User: The target is a DUF4404 family protein from Chloroflexota: MNTPEFQTLLEQLRHELESADSIDDKGRELLQALDADIHALLERSEQASLSSTLSRLDAAIVHFEVEHPRLTAALSQLFASLSNAGI
The starting nanobody, numbered sequentially along its chain, is: QVQLVESGGGLVQAGGSLTLSCVASGRTLFIAIMGWFRQAPGKEREFVAAISLSDGSTNYADSVKGRFTISRDDAKNTVYLQMNSLKPEETAVYYCAAISLFGRSGDLDDADYWGQGTQVTVSS

Structure prediction before any mutation:
Amino acid sequence: MNTPEFQTLLEQLRHELESADSIDDKGRELLQALDADIHALLERSEQASLSSTLSRLDAAIVHFEVEHPRLTAALSQLFASLSNAGI
Amino acid sequence: QVQLVESGGGLVQAGGSLTLSCVASGRTLFIAIMGWFRQAPGKEREFVAAISLSDGSTNYADSVKGRFTISRDDAKNTVYLQMNSLKPEETAVYYCAAISLFGRSGDLDDADYWGQGTQVTVSS
Repeated sequence: MNTPEFQTLLEQLRHELESADSIDDKGRELLQALDADIHALLERSEQASLSSTLSRLDAAIVHFEVEHPRLTAALSQLFASLSNAGI
Repeated sequence: QVQLVESGGGLVQAGGSLTLSCVASGRTLFIAIMGWFRQAPGKEREFVAAISLSDGSTNYADSVKGRFTISRDDAKNTVYLQMNSLKPEETAVYYCAAISLFGRSGDLDDADYWGQGTQVTVSS
């Protein structure tokens, strides 16, 4: 799961977050929760859940898709990466 | 990009107090964690304290618990390290560090951003 390819996707997501002009409070909460989920997955915590992480990614994609298309694209790439690892 | 600038270092007598500040500038919207490390001459850099900017939780190295306090000013992208009851062995360069959301490891030892450091000297 923590591969160079996955780390590249995380860096792309971080770059898009740093480029965003503004994000509302709900979007910030979704991203903070997602960050915690991803850290739990990378640390192989017992609380880690791929299905809840994918659910949260989907919620973030839906939240951002209209006003933040680049951020949405980065989130979608993470979703695809984690979905493929779950097979 | 994020830039971190430390200040407040200097010379202080043992048992004294000093406050360090670290100002974050640039694209700071999603900094998740900020904290402090220190490096004495000839030693490895060591963790001192960290604060989560999302929920305010703090973490300290055992050697400084009860004497050092990390805090933040939400309005100014600034964190502070209040250092009380300073000891000569705490003489070091103190570095500010920061992790953004979705950082490489989530471990402040491998932080995304580092300051240039500020010298703290504790005389006997």

Expert: Every structure and binding outcome here is a computed prediction, not a measurement.

User: The first round substitutes F102G and R104G in the binder's CDR3. F102 lies against target L10, L13, L17, L31, L34, D35 and I38, with a backbone hydrogen bond to D35. R104 forms a salt bridge with target E11 and a backbone hydrogen bond to Q7. True or false: relative to the template, meaning the best design so far, this favors binding.

Expert: False; it is predicted to disfavor binding. No reliable binding pose emerges. Glycine supplies neither a hydrophobic surface nor a charge, though the paired change cannot show which loss matters more.

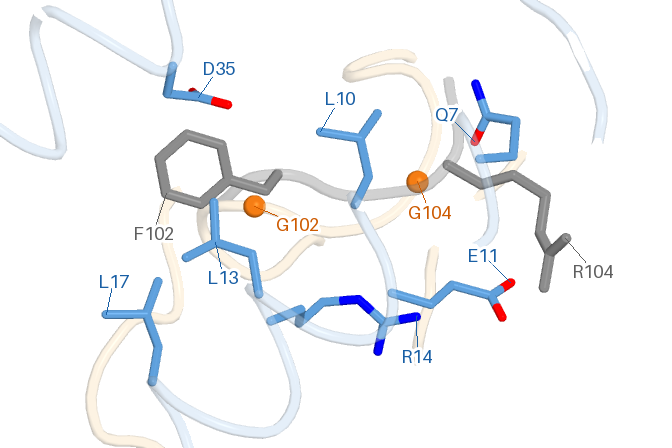
F102G and R104G overlaid on the earlier pose near target L10, E11 and D35, with old side chains gray, new ones orange and target residues blue. In every panel, a dashed line is a polar contact in that particular model; the description keeps to bonds found in a majority of the models.

User: In which direction does F102N alone push binding, given that ring's contacts with the target's leucines?

Expert: Downward, in the prediction. The binder again lacks a convincing placement. A small polar amide is probably a poor match for this greasy patch between helices.

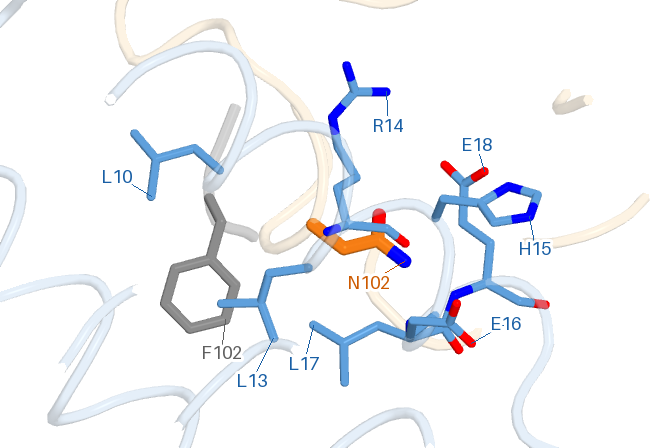
F102N overlaid on the earlier pose near target L10, L13 and L17.

User: Next door, binder L101 rests on target L31, Q32 and D35. Does L101Q bind more tightly or more loosely than the template?

Expert: More loosely, as modelled. Its pose is too uncertain to assign contacts. Glutamine may be too polar to sit beside target L31.

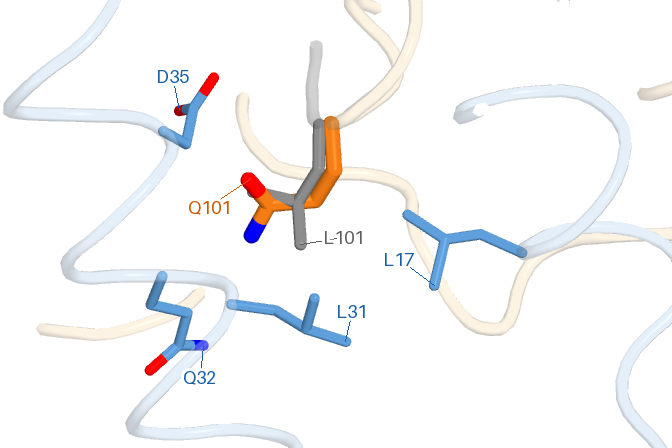
L101Q overlaid on the earlier pose near target L31, Q32 and D35.

User: Does L101F, putting a ring against those same target residues, weaken the interaction?

Expert: Yes, the predicted interaction weakens, with no dependable pose. Being hydrophobic is apparently not enough, and the ring may be too bulky here.

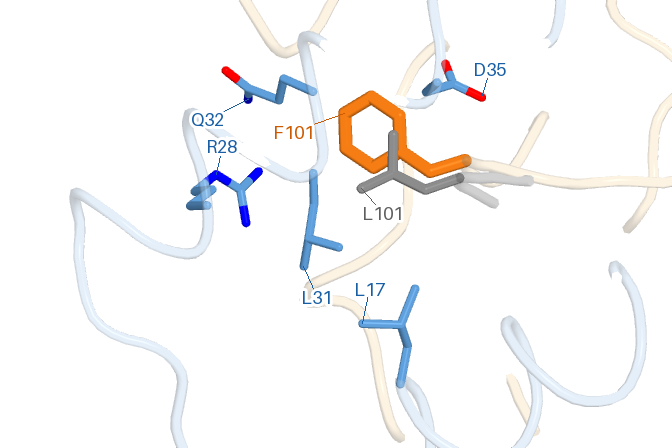
L101F beside target L31, Q32 and D35.

User: Back at the binder's F102 and its leucine-rich patch, does F102P make the binder less effective?

Expert: Yes, it is expected to be less effective, and the pose is unresolved. Proline constrains the backbone and, like glycine and asparagine, probably cannot fill the space the phenyl ring occupies. The starting design remains the template.

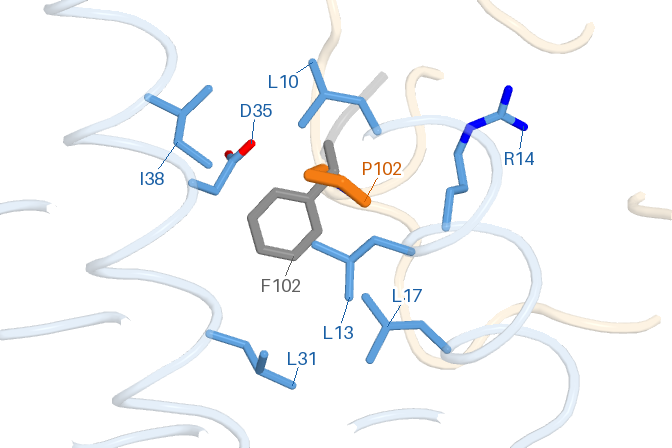
F102P overlaid on the earlier pose near target L13, L17, L31 and I38.

User: Binder S100, in CDR3, touches target R14 and hydrogen bonds to it. True or false: S100G favors binding.

Expert: False; predicted binding is about the same, so the template stays. Glycine makes no lasting target contact, which suggests the serine's bond contributes little.

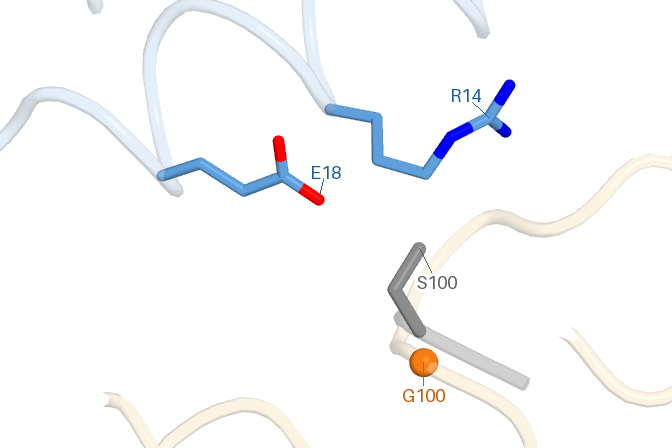
S100G near target R14 and E18.

User: In CDR1, binder L29 meets target R28 through packing and a backbone hydrogen bond, while F30 covers target L17, I23 and L31. Which way do L29W and F30L together push binding?

Expert: Sharply upward in the prediction, and this becomes the template. W29 spreads across the target loop of A20, D21, S22 and I23, still touches R28, and hydrogen bonds to the L17 backbone. L30 settles on target L17 and E18, while binder Y113 loses its hydrogen bond to E18. Tryptophan's broad ring and hydrogen bond donor plausibly suit the loop, but the smaller L30 may help too, and neither is tested alone.

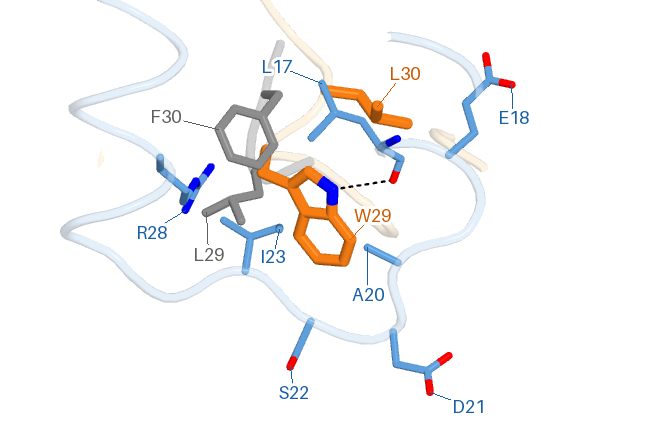
L29W and F30L near target L17, E18, the A20 to I23 loop and R28, with the old binder overlaid on the new pose.

User: Binder L101 now contacts target Q32 and D35. Is L101Y a tighter or looser binder than the template?

Expert: Much looser, by prediction. No trustworthy pose is found. As with phenylalanine, there seems to be too little room for a ring against this helix.

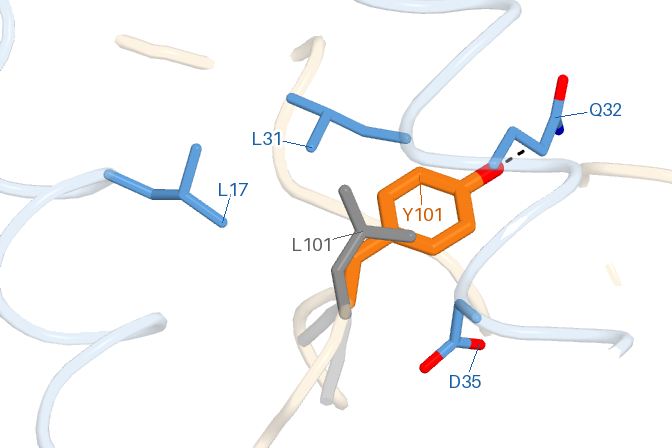
L101Y beside target L31, Q32 and D35.

User: Binder G106, in CDR3, only grazes target H39. Does G106K weaken the interaction?

Expert: No, the modelled interaction tightens, and K106 joins the template. It lies along target H39 and forms a salt bridge with D35. Lysine's length and positive charge likely let it use an acidic group that glycine cannot reach.

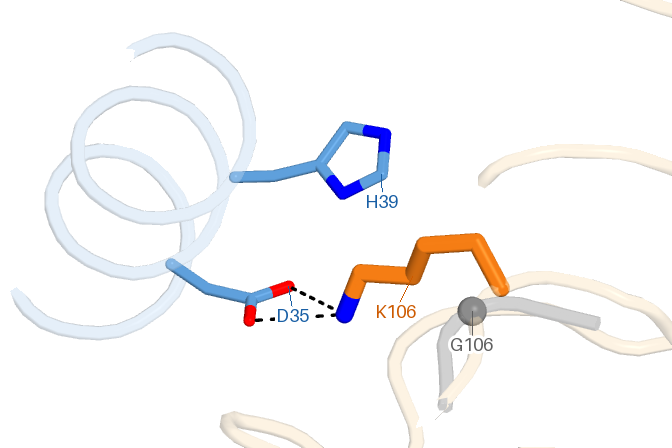
G106K beside target D35 and H39.

User: In CDR2, binder L53 just brushes target Q32. Does L53M make the binder less effective?

Expert: No; it is predicted to be about equally effective, and leucine stays. Methionine makes the same glancing contact, so exchanging these similar side chains probably changes little.

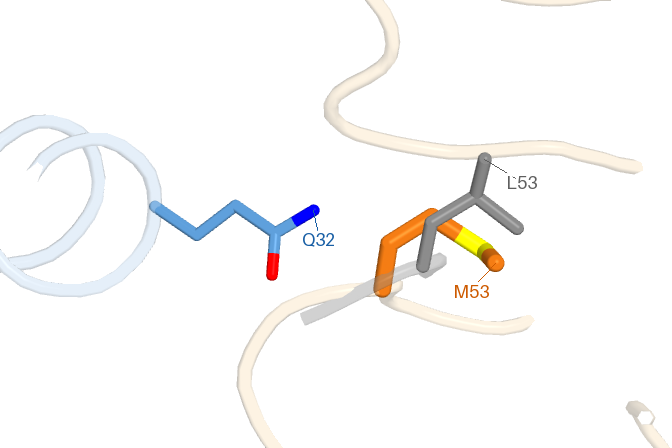
L53M near target Q32.

User: Binder D55, in CDR2, has no stable target contact, and L101 sits on target Q32 and D35. True or false: D55S with L101A favors binding.

Expert: False; the pair is computed to disfavor binding and is not kept. S55 remains out of contact, and A101 retains target D35 but lets go of Q32. That lost packing may be the cost, although the serine's effect cannot be separated.

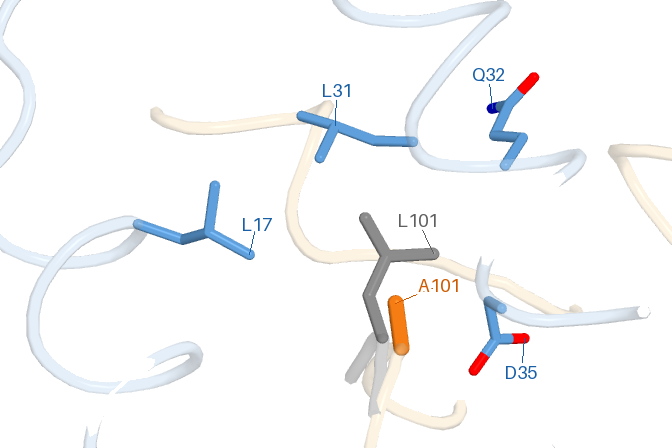
L101A near target L31, Q32 and D35.

User: In CDR1, binder T28 skims target R28, while W29 covers the A20 to I23 loop and R28 and bonds to the L17 backbone. Where do T28W and W29Q push binding?

Expert: Downward, in the model, so the template stands. W28 leans on target R28, but Q29 makes only a backbone hydrogen bond to that arginine. Binder R27 gains a bond to the target's D21 backbone, and F102 loses contact with target L10. A tryptophan one position earlier apparently does not make up for uncovering the loop.

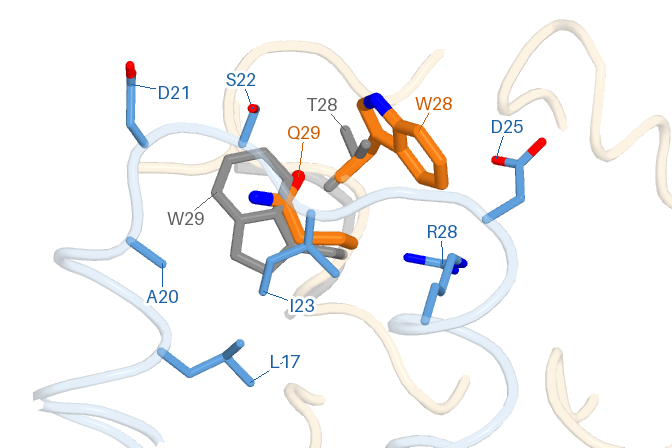
T28W and W29Q near target L17, the A20 to I23 loop and R28.

User: Binder R27, in CDR1, hydrogen bonds to the backbone of target E18 and A20, presses against E18 and forms a salt bridge with D21. Does R27H bind more tightly or more loosely?

Expert: Far more loosely, according to the prediction. Histidine keeps the hydrogen bonds but loses the salt bridge and the packing. Being shorter and mostly uncharged, it probably suits this acidic stretch less well.

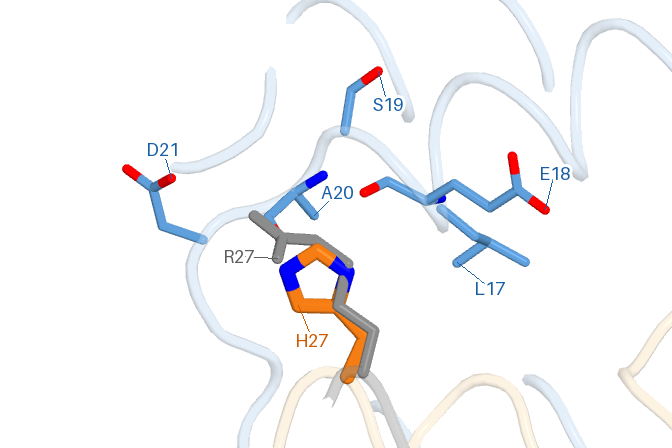
R27H near target E18, A20 and D21.

User: This round combines S54G and D55S in CDR2 with S100G and L101A in CDR3. Binder S54 rests on target Q32, D55 has no steady partner, S100 grazes R14, and L101 contacts Q32 and D35. Does the combination weaken the interaction?

Expert: No, the predicted interaction tightens, and all four substitutions enter the template. G54 lightly touches target Q32, A33 and A36, S55 brushes A36, G100 has no lasting contact, and A101 rests on D35. Binder L53 now packs against target Q32, while R27 stops packing against E18.

D55S with L101A fared worse on the same template, so adding the glycines makes the difference, though it is unclear whether both are needed. Smaller side chains may let the loops settle closer to the target helix.

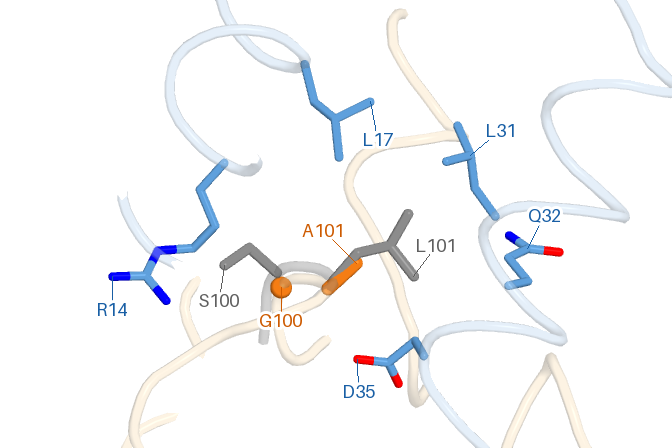
S100G and L101A near target R14, Q32 and D35.

User: Binder D109, in CDR3, makes no persistent target contact. Does D109E make the binder less effective?

Expert: No; it is modelled as about equally effective and is not adopted. Glutamate keeps the charge and likewise stays clear of the target.

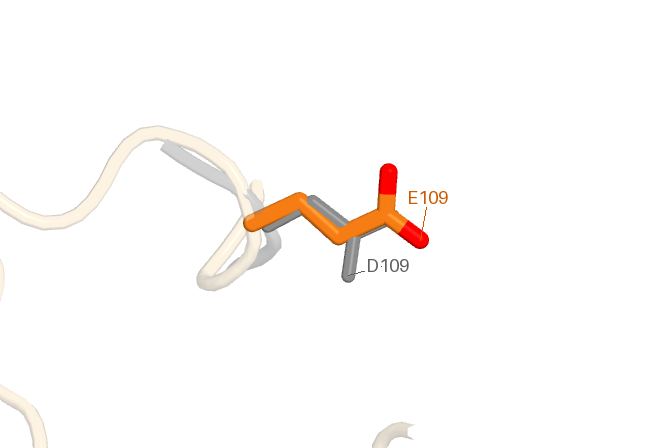
D109E, with no target residue close enough to draw.

User: Binder Y113, in CDR3, no longer has a steady target contact. True or false: Y113I favors binding.

Expert: True, as predicted, and I113 is carried into the template. Isoleucine has no steady target contact either, so the contacts do not explain the gain.

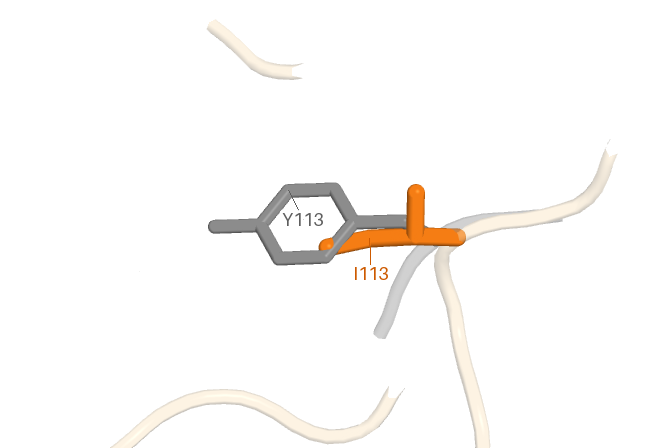
Y113I, with no target residue near enough to show.

User: Binder I31, in CDR1, makes a backbone hydrogen bond to target Q32. In which direction does I31Q push binding?

Expert: Steeply downward, in the prediction. The pose becomes unreliable. Glutamine has the same backbone groups, so that bond alone does not explain it; isoleucine may help hold CDR1 in shape.

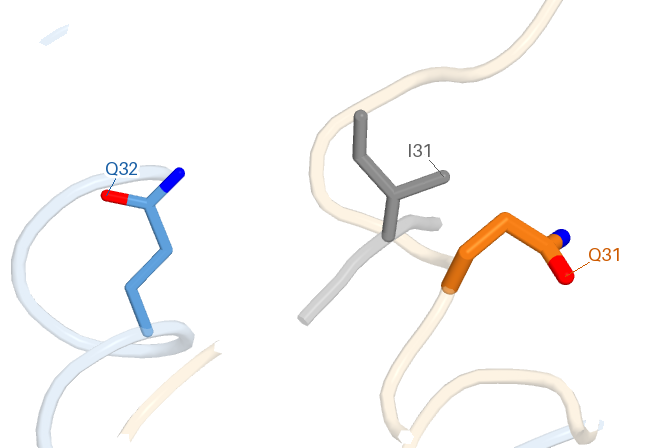
I31Q near target Q32.

User: In the current template, binder R27 hydrogen bonds to the backbone of target E18 and A20. Does R27L bind more tightly or more loosely?

Expert: Much more loosely, as computed, so arginine stays. Leucine touches target E18 but makes neither bond. Binder W29 gains target L31 and loses D21, binder T28 loses its backbone bond to Q32, and binder A32 loses contact with D35. Taken with histidine, this suggests the position needs arginine's reach and charge as well as hydrogen bonding.

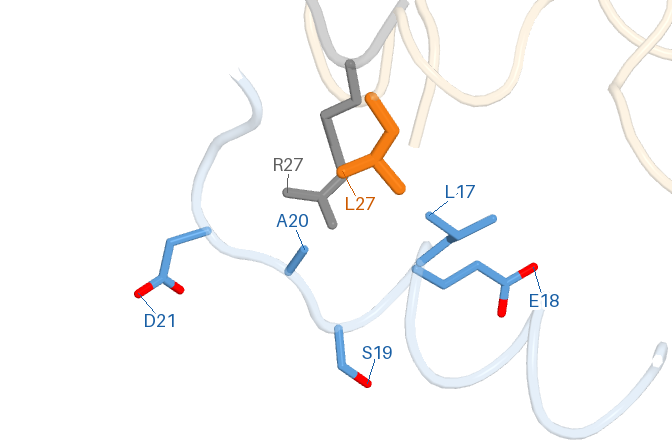
R27L near target E18, A20 and D21.

User: Which design is best overall?

Expert: The template carrying L29W, F30L, S54G, D55S, S100G, L101A, G106K and Y113I. It has a confidently modelled interface and is predicted to bind far better than the start: QVQLVESGGGLVQAGGSLTLSCVASGRTWLIAIMGWFRQAPGKEREFVAAISLGSGSTNYADSVKGRFTISRDDAKNTVYLQMNSLKPEETAVYYCAAIGAFGRSKDLDDADIWGQGTQVTVSS

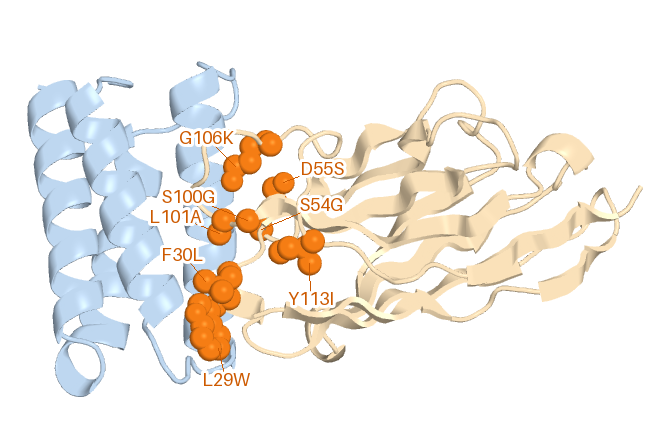
The whole final complex, with the target pale blue, the binder pale orange and side chains that differ from the start as orange spheres.

User: What does this target want from a binder?

Expert: The predictions favor a large hydrophobic side chain, binder F102, against the helical patch of target L13, L17, L31, L34 and I38, with backbone hydrogen bonds to R14 and D35. Around the target's A20 to I23 loop, they favor a broad ring at binder W29, paired with L30, and an arginine at 27 bonding to the backbone of target E18 and A20.

Along the helix bearing target Q32, D35 and H39, they favor a long positive side chain at binder 106 and keeping I31. Binder T28 and I31 make backbone bonds to target Q32, and framework D74 and N77 bond to target R28, though these framework positions are untested. Small residues at binder 54, 55, 100 and 101 are favored as a set, and isoleucine at 113 for reasons unknown.

They disfavor asparagine or proline at binder 102, glycines at 102 and 104 together, rings or glutamine at 101, glutamine at 31, shifting the tryptophan from 29 to 28, and shorter, uncharged replacements for R27.